Q: What surface of the target does the binder cover?

A: A patch of helices, strands and loops on a DUF3846 domain-containing protein from Staphylococcaceae, where aromatic and aliphatic side chains lie among acidic ones. The binder is a nanobody. Every structure and outcome here is a computed prediction, untested by experiment.

Q: The target sequence is: MSKFLVYEYLSKSLKEIEFNHELDFLSVAYRSIQCEWIEYATLTPTIDIIVDGEGALKENNYINTIYDKQLDRVQFLFGNLMFVGFENGKTVGLSEKQINYIKDNVIVDTIPIEVYKALK

The starting nanobody is: QLQLVESGGGLVQAGGSMRLSCAASRNGDILQVGWHRQAPGKQRELVAKIIGGRTRYADSVKGRFTISRDNTKNTVYLQMNSLKVEDTAVYYCAALVLETRGVYWGQGTQVTVSS

A model of the two together, with the target as the first chain:
Amino acid sequence: MSKFLVYEYLSKSLKEIEFNHELDFLSVAYRSIQCEWIEYATLTPTIDIIVDGEGALKENNYINTIYDKQLDRVQFLFGNLMFVGFENGKTVGLSEKQINYIKDNVIVDTIPIEVYKALK
Amino acid sequence: QLQLVESGGGLVQAGGSMRLSCAASRNGDILQVGWHRQAPGKQRELVAKIIGGRTRYADSVKGRFTISRDNTKNTVYLQMNSLKVEDTAVYYCAALVLETRGVYWGQGTQVTVSS
Repeated sequence: MSKFLVYEYLSKSLKEIEFNHELDFLSVAYRSIQCEWIEYATLTPTIDIIVDGEGALKENNYINTIYDKQLDRVQFLFGNLMFVGFENGKTVGLSEKQINYIKDNVIVDTIPIEVYKALK
Repeated sequence: QLQLVESGGGLVQAGGSMRLSCAASRNGDILQVGWHRQAPGKQRELVAKIIGGRTRYADSVKGRFTISRDNTKNTVYLQMNSLKVEDTAVYYCAALVLETRGVYWGQGTQVTVSS
């Protein structure tokens, strides 16, 4: 019944993933992000991005740019991204309003790491 | 303000054993906890993790290291057997806490394996 959004950086695609509460959240995160250790990045007060916590330690050919137009905030994150809700100290599914927020206000792109380094 | 305190490191001969402990200063909703290590001149790597009773290990330590958790003591252990010189590193305990969405690290404990 719950939904997450997963951005797959190799295909530059954003997918809705459904899961029920019987599935282990961490197992879904590890599989979707393809990592062994997760970390959280904050997108909004109610939306988090789950990422590979060891992503910056790996060899990366690509980096993602995540720009929230509403908050005028840019982030740089490696690997696949999983957007989740956050409510009352818990990771929860995204509401339809939150999904629409991401689709309408958040620009996610993936660029080669060499392009990123040249811009810095 | 979760604090993690590692203990148990030191000098050990190759082939020997050592047990590391990581005590948490309070109960929290710990989503994932594990041991990382950083050898001189190398990047930090995940060595072992335990989540809801499931354990995972880096290939380099599988079969030699065992992670375990005592929830009544808020303590995580790393039993290291058949130690090799390449296991020489600073070992760090780390925990992801759901309520704060933060990763907390211990100060590290040195493990030195001599030939």

Numbering each chain sequentially, with no antibody scheme, how do they meet?

A: The binder's CDR1 loop lies against target Leu26, Tyr30, Trp37, Ile38 and Tyr40. CDR2 reaches the region around target Glu36, while CDR3 runs along Trp37 to Tyr40 and out to Asp48 and Phe86. The framework also touches the target, including at Trp37 and Leu57.

Q: What happens on changing binder arginine 56 to tyrosine?

A: Arg56, in CDR2, forms a salt bridge with target Glu36. Predicted affinity rises sharply, and this mutant becomes the incumbent, the best design so far and the base for further changes. Tyr56 rests against the same glutamate, which suggests that a fitting ring is worth more here than an opposite charge.

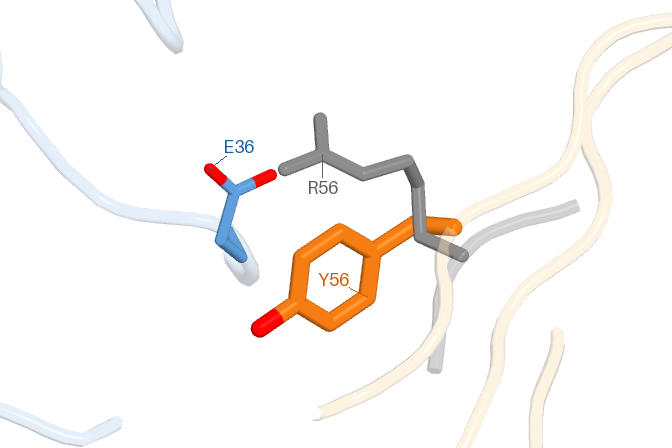
Arginine 56 to tyrosine beside target Glu36, with the old side chain gray, the new one orange and the target blue. Here and below, any dashes link polar atoms that lie close in one sampled model; a bond that most other predictions lack is treated as absent in the text.

Q: And binder valine 33 to isoleucine?

A: Val33, in CDR1, only grazes target Trp37. The change is predicted to diminish binding greatly. No reliable pose emerges, so the reason is a guess, but there may be no room for an extra carbon.

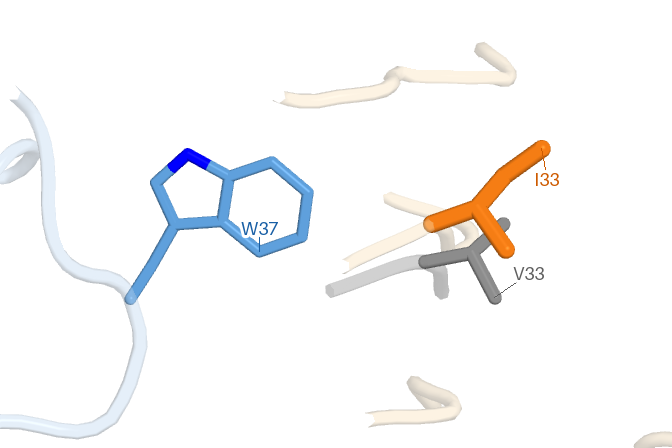
Valine 33 to isoleucine, near target Trp37.

Q: How about binder tyrosine 56 to phenylalanine?

A: That removes the hydroxyl from the ring lying against target Glu36. Predicted affinity falls steeply, so Tyr56 stays. The mutant cannot be placed with confidence. A polar tip may suit this acidic neighbour, although the tyrosine's modelled contacts include no hydrogen bond to explain so large an effect.

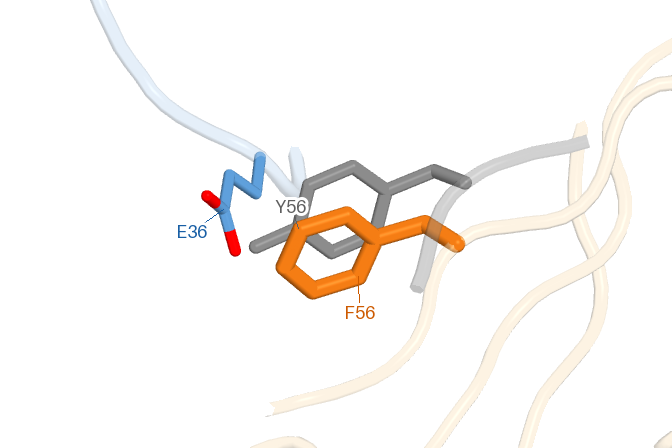
Tyrosine 56 to phenylalanine, with target Glu36.

Q: What does binder glutamate 99 to serine do?

A: Glu99, in CDR3, brushes target Phe86 and Gly89. Predicted affinity is essentially unchanged, and the incumbent keeps its glutamate. Serine makes the same faint contacts, so neither side chain seems to contribute much.

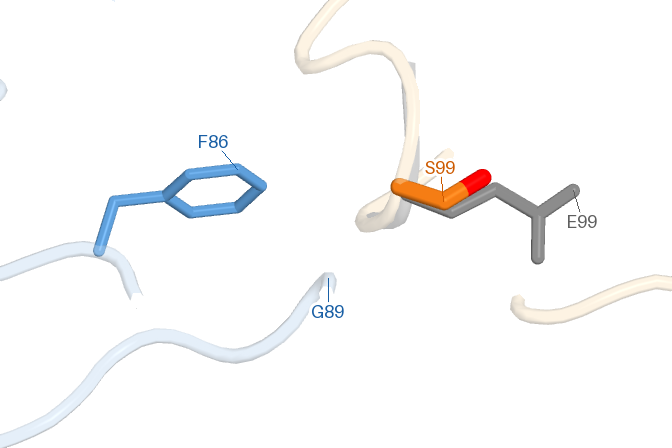
Glutamate 99 to serine, near target Phe86 and Gly89.

Q: And binder alanine 94 to isoleucine?

A: Ala94, in CDR3, sets its methyl group against target Trp37. There is a large fall in predicted affinity, with no dependable pose. Several binder residues already surround that tryptophan, so a branched side chain probably crowds it.

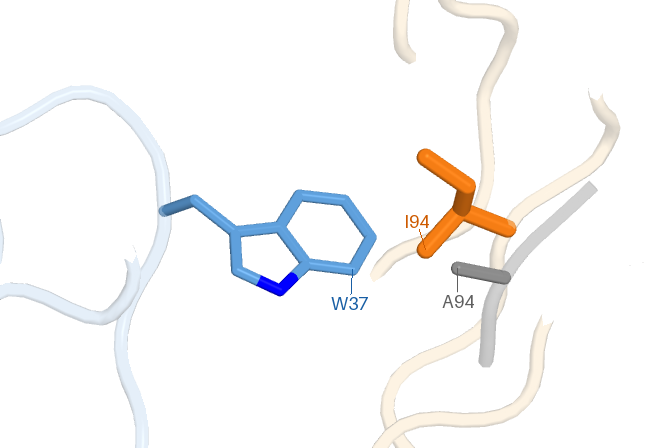
Alanine 94 to isoleucine, beside target Trp37.

Q: What about binder glutamine 32 to phenylalanine together with arginine 101 to valine?

A: Gln32, in CDR1, hydrogen-bonds to target Tyr30 and the backbone of Ile38, and leans on Trp37. Arg101, in CDR3, lies against target Tyr40 and Phe86 and forms a salt bridge with Asp48. The pair is predicted to diminish binding severely, and the pose becomes uncertain. Neither replacement can supply those polar bonds, a plausible cause, but their effects cannot be separated.

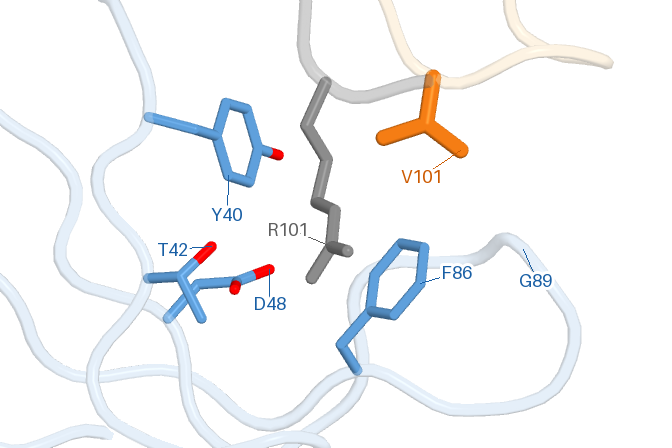
Arginine 101 to valine, overlaid on the incumbent's pose, with target Tyr40, Asp48 and Phe86.

Q: How does binder leucine 98 to tyrosine fare?

A: Leu98, in CDR3, rests against target Lys90. Predicted affinity falls, and the incumbent stands. Tyrosine only skims target Phe86, Gly89, Lys90 and Thr91, so the ring appears to add bulk without settling against anything.

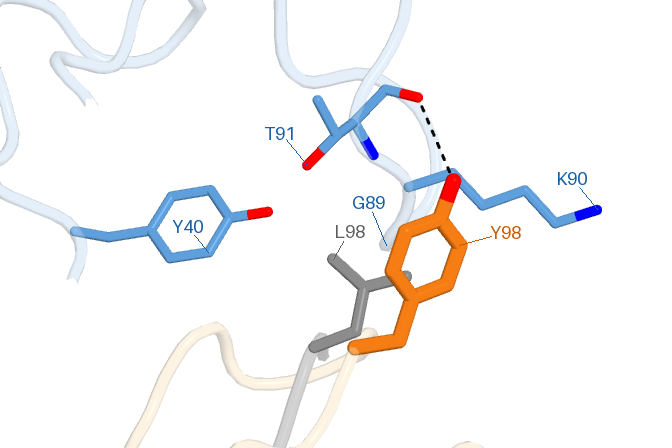
Leucine 98 to tyrosine, with target Tyr40, Gly89, Lys90 and Thr91.

Q: And binder leucine 96 to arginine?

A: Leu96, in CDR3, covers the target's strand residues Ile38 and Tyr40. Here predicted affinity falls a long way, leaving no trustworthy pose. A long, charged side chain is probably a poor match for that hydrophobic patch.

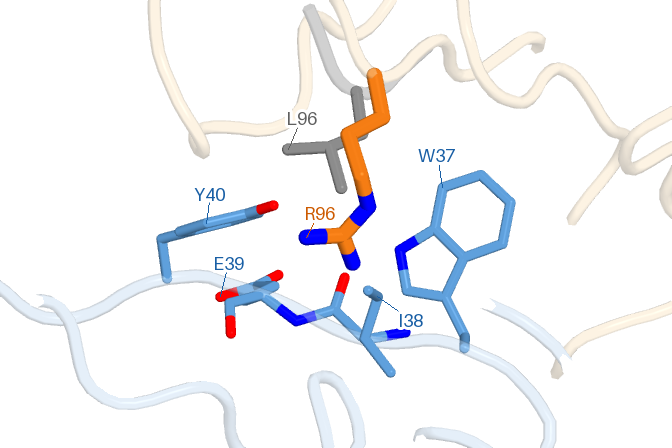
Leucine 96 to arginine, overlaid on the incumbent's pose, along target Trp37 to Tyr40.

Q: What comes of binder tyrosine 56 to alanine plus arginine 101 to tyrosine?

A: Tyr56 contacts target Glu36, while Arg101 pairs with target Asp48 beside Tyr40 and Phe86. Together the changes are predicted to diminish binding greatly, and the new contacts are unresolved. Losing the ring at one position, the charge at the other, or both could be responsible.

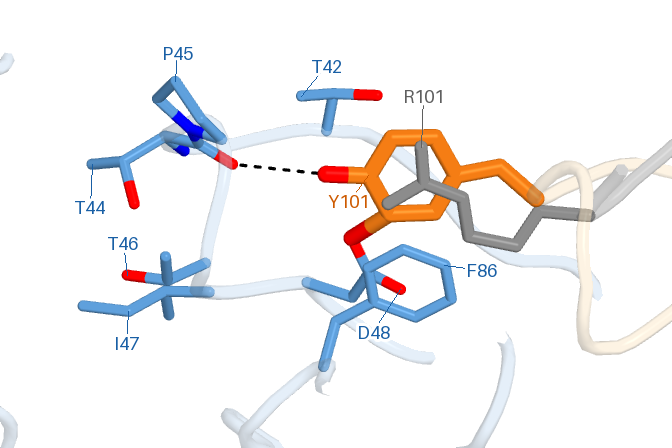
Arginine 101 to tyrosine, with target residues including Thr42, Pro45, Asp48 and Phe86.

Q: What about binder glycine 53 to glutamate?

A: Gly53, in CDR2, has no consistent contact with the target. Predicted affinity rises, and Glu53 joins the incumbent. It has no steady partner either, so contacts do not explain the gain. Replacing a flexible glycine might restrain the loop, but that is conjecture.

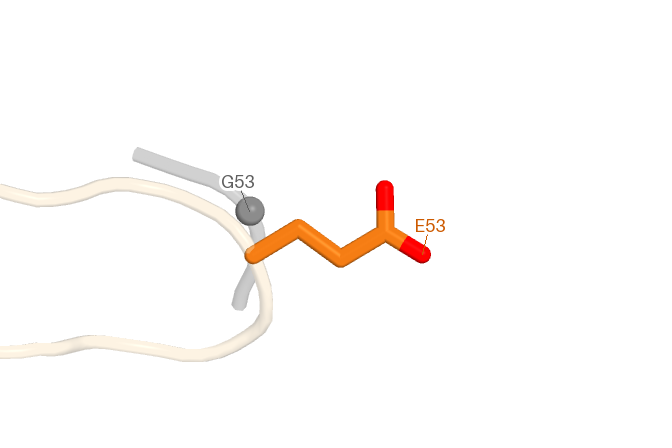
Glycine 53 to glutamate, with no target residue close enough to draw.

Q: And binder leucine 98 to tryptophan?

A: Leu98 still sits against target Lys90. With tryptophan, predicted affinity falls sharply, so the change is dropped. The indole reaches target Phe25, Lys90 and Thr91, yet touching more does not help. Accommodating its bulk may disturb the rest of CDR3.

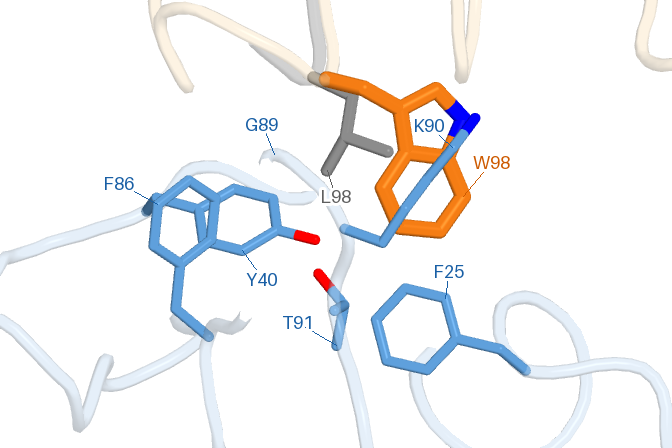
Leucine 98 to tryptophan, with target residues including Phe25, Lys90 and Thr91.

Q: How do binder tyrosine 56 to arginine and leucine 96 to glutamine fare together?

A: Tyr56 meets target Glu36, and Leu96 meets target Ile38 and Tyr40. The mutant is predicted to diminish binding heavily and has no settled pose. Arginine is already the poorer residue at 56 in the starting design. Glutamine may also be too polar for its patch, but its share is unknown.

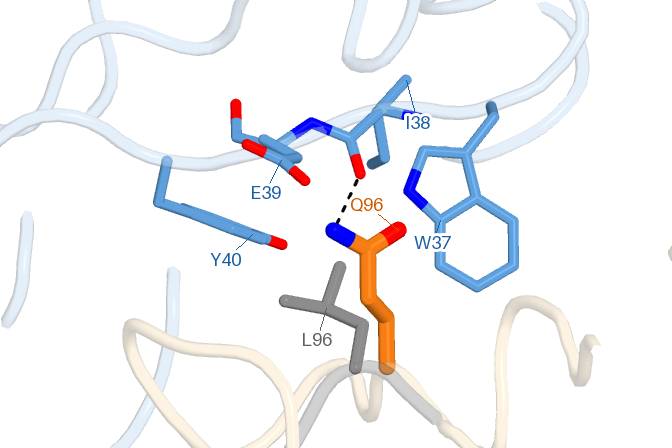
Leucine 96 to glutamine, along target Trp37 to Tyr40.

Q: What about binder valine 33 to phenylalanine with arginine 101 to tyrosine?

A: Val33 lightly touches target Trp37, and Arg101 engages target Tyr40, Asp48 and Phe86. Predicted affinity falls far below the incumbent's, and the binder's placement is unclear. Crowding at 33 and a lost salt bridge at 101 are both plausible causes.

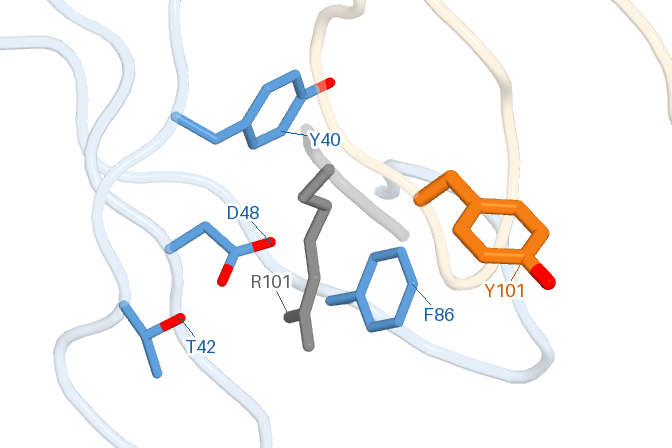
Arginine 101 to tyrosine, overlaid on the incumbent's pose, with target Tyr40, Thr42, Asp48 and Phe86.

Q: And binder leucine 96 to aspartate with arginine 101 to glutamate?

A: Both old residues touch target Tyr40, with the leucine also on Ile38 and the arginine on Asp48 and Phe86. The fall in predicted affinity is large, and no credible pose results. The new carboxylates would probably be repelled by target Glu39 and Asp48, though neither change is isolated.

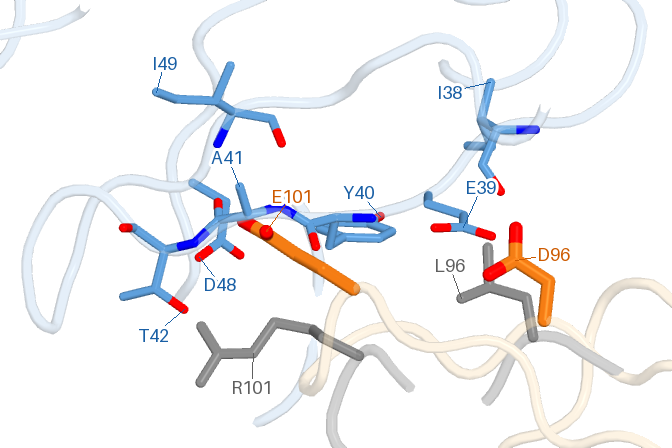
Leucine 96 to aspartate and arginine 101 to glutamate, overlaid on the incumbent's pose, with target Ile38, Glu39, Tyr40 and Asp48.

Q: What does binder leucine 98 to alanine do?

A: It trims the side chain that leans on target Lys90. This is predicted to boost binding, and Ala98 is carried forward. Alanine makes only glancing contact with target Phe86 and Gly89. The predictions rank alanine above leucine, with tyrosine and especially tryptophan below it, which suggests that bulk here costs more than its contacts return.

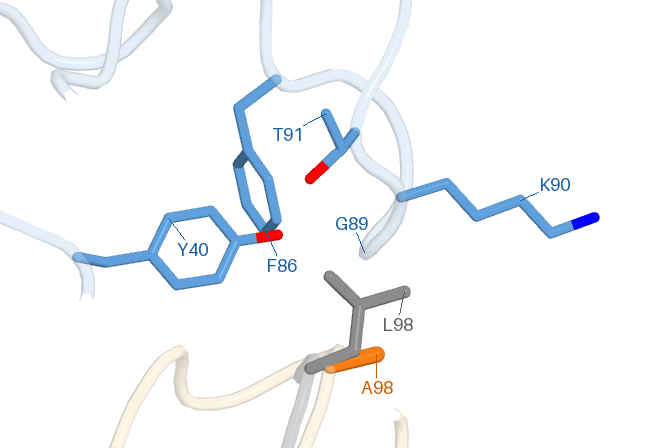
Leucine 98 to alanine, with target residues including Phe86, Gly89 and Lys90.

Q: How about binder isoleucine 51 to tyrosine and valine 103 to threonine?

A: Ile51, in CDR2, lies on the target's helical residues Leu26 and Tyr30. Val103, in CDR3, lies on target Glu39. Predicted affinity rises, and both changes enter the incumbent. Tyr51 keeps the same partners, Thr103 hydrogen-bonds to Glu39, and binder Leu31 regains a contact with target Leu26. Threonine offers the carboxylate a hydroxyl while keeping valine's shape, and tyrosine may cover the helix better. Either or both could account for the gain.

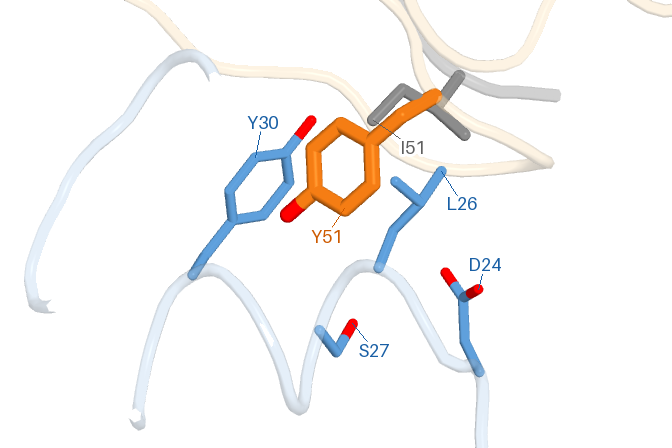
Isoleucine 51 to tyrosine, with target Asp24, Leu26, Ser27 and Tyr30.

Q: And binder glutamine 32 to proline with arginine 101 to glycine?

A: Gln32 bonds to target Tyr30 and the Ile38 backbone beside Trp37, while Arg101 spans target Tyr40, Asp48 and Phe86. The combination is predicted to diminish binding drastically, with no reliable pose. Both side chains' polar bonds are forfeited, and proline and glycine might also reshape their loops, so the cause cannot be narrowed down.

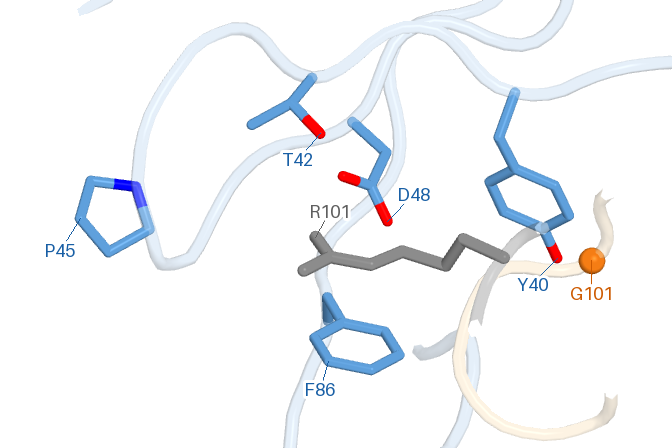
Arginine 101 to glycine, overlaid on the incumbent's pose, with target Tyr40, Asp48 and Phe86.

Q: Which design ranks best overall?

A: The incumbent, with this sequence: QLQLVESGGGLVQAGGSMRLSCAASRNGDILQVGWHRQAPGKQRELVAKIYGERTYYADSVKGRFTISRDNTKNTVYLQMNSLKVEDTAVYYCAALVAETRGTYWGQGTQVTVSS

It carries arginine 56 to tyrosine, glycine 53 to glutamate, leucine 98 to alanine, isoleucine 51 to tyrosine and valine 103 to threonine. Its predicted affinity is far above that of the start, and its interface is modelled with confidence.

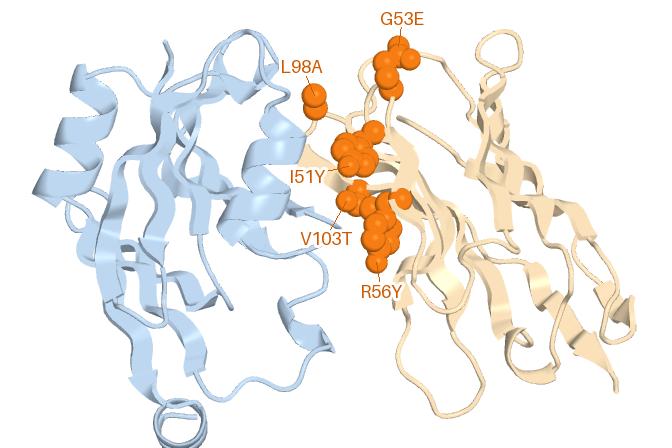
The whole final complex, with the target pale blue, the binder pale orange and side chains that differ from the start as orange spheres.

Q: So what does this target want from a binder?

A: The predictions favor a close fit around target Trp37 and the strand that follows it. Binder His36, Leu46 and a small Ala94 surround the tryptophan, while hydrophobic Leu96 covers target Ile38 and Tyr40, and binder Leu31 meets Phe25, Leu26 and Tyr40.

Polar contacts frame that core. Binder Gln32 bonds to target Tyr30 and the Ile38 backbone, and binder Arg101, Lys49 and Arg54 pair with target Asp48, Glu36 and Asp24 respectively. None of these is changed alone, so their individual worth is inferred. An acidic neighbour does not always call for a positive charge, since binder position 56 does better with tyrosine than with arginine or phenylalanine. The predictions also favor a small residue at 98, glutamate over glycine at 53, and Tyr51 with Thr103 as a pair.

They argue against extra bulk at binder positions 33, 94 and 98, against charge at 96, against removing the hydroxyl of Tyr56, and against combinations that give up Gln32 or Arg101.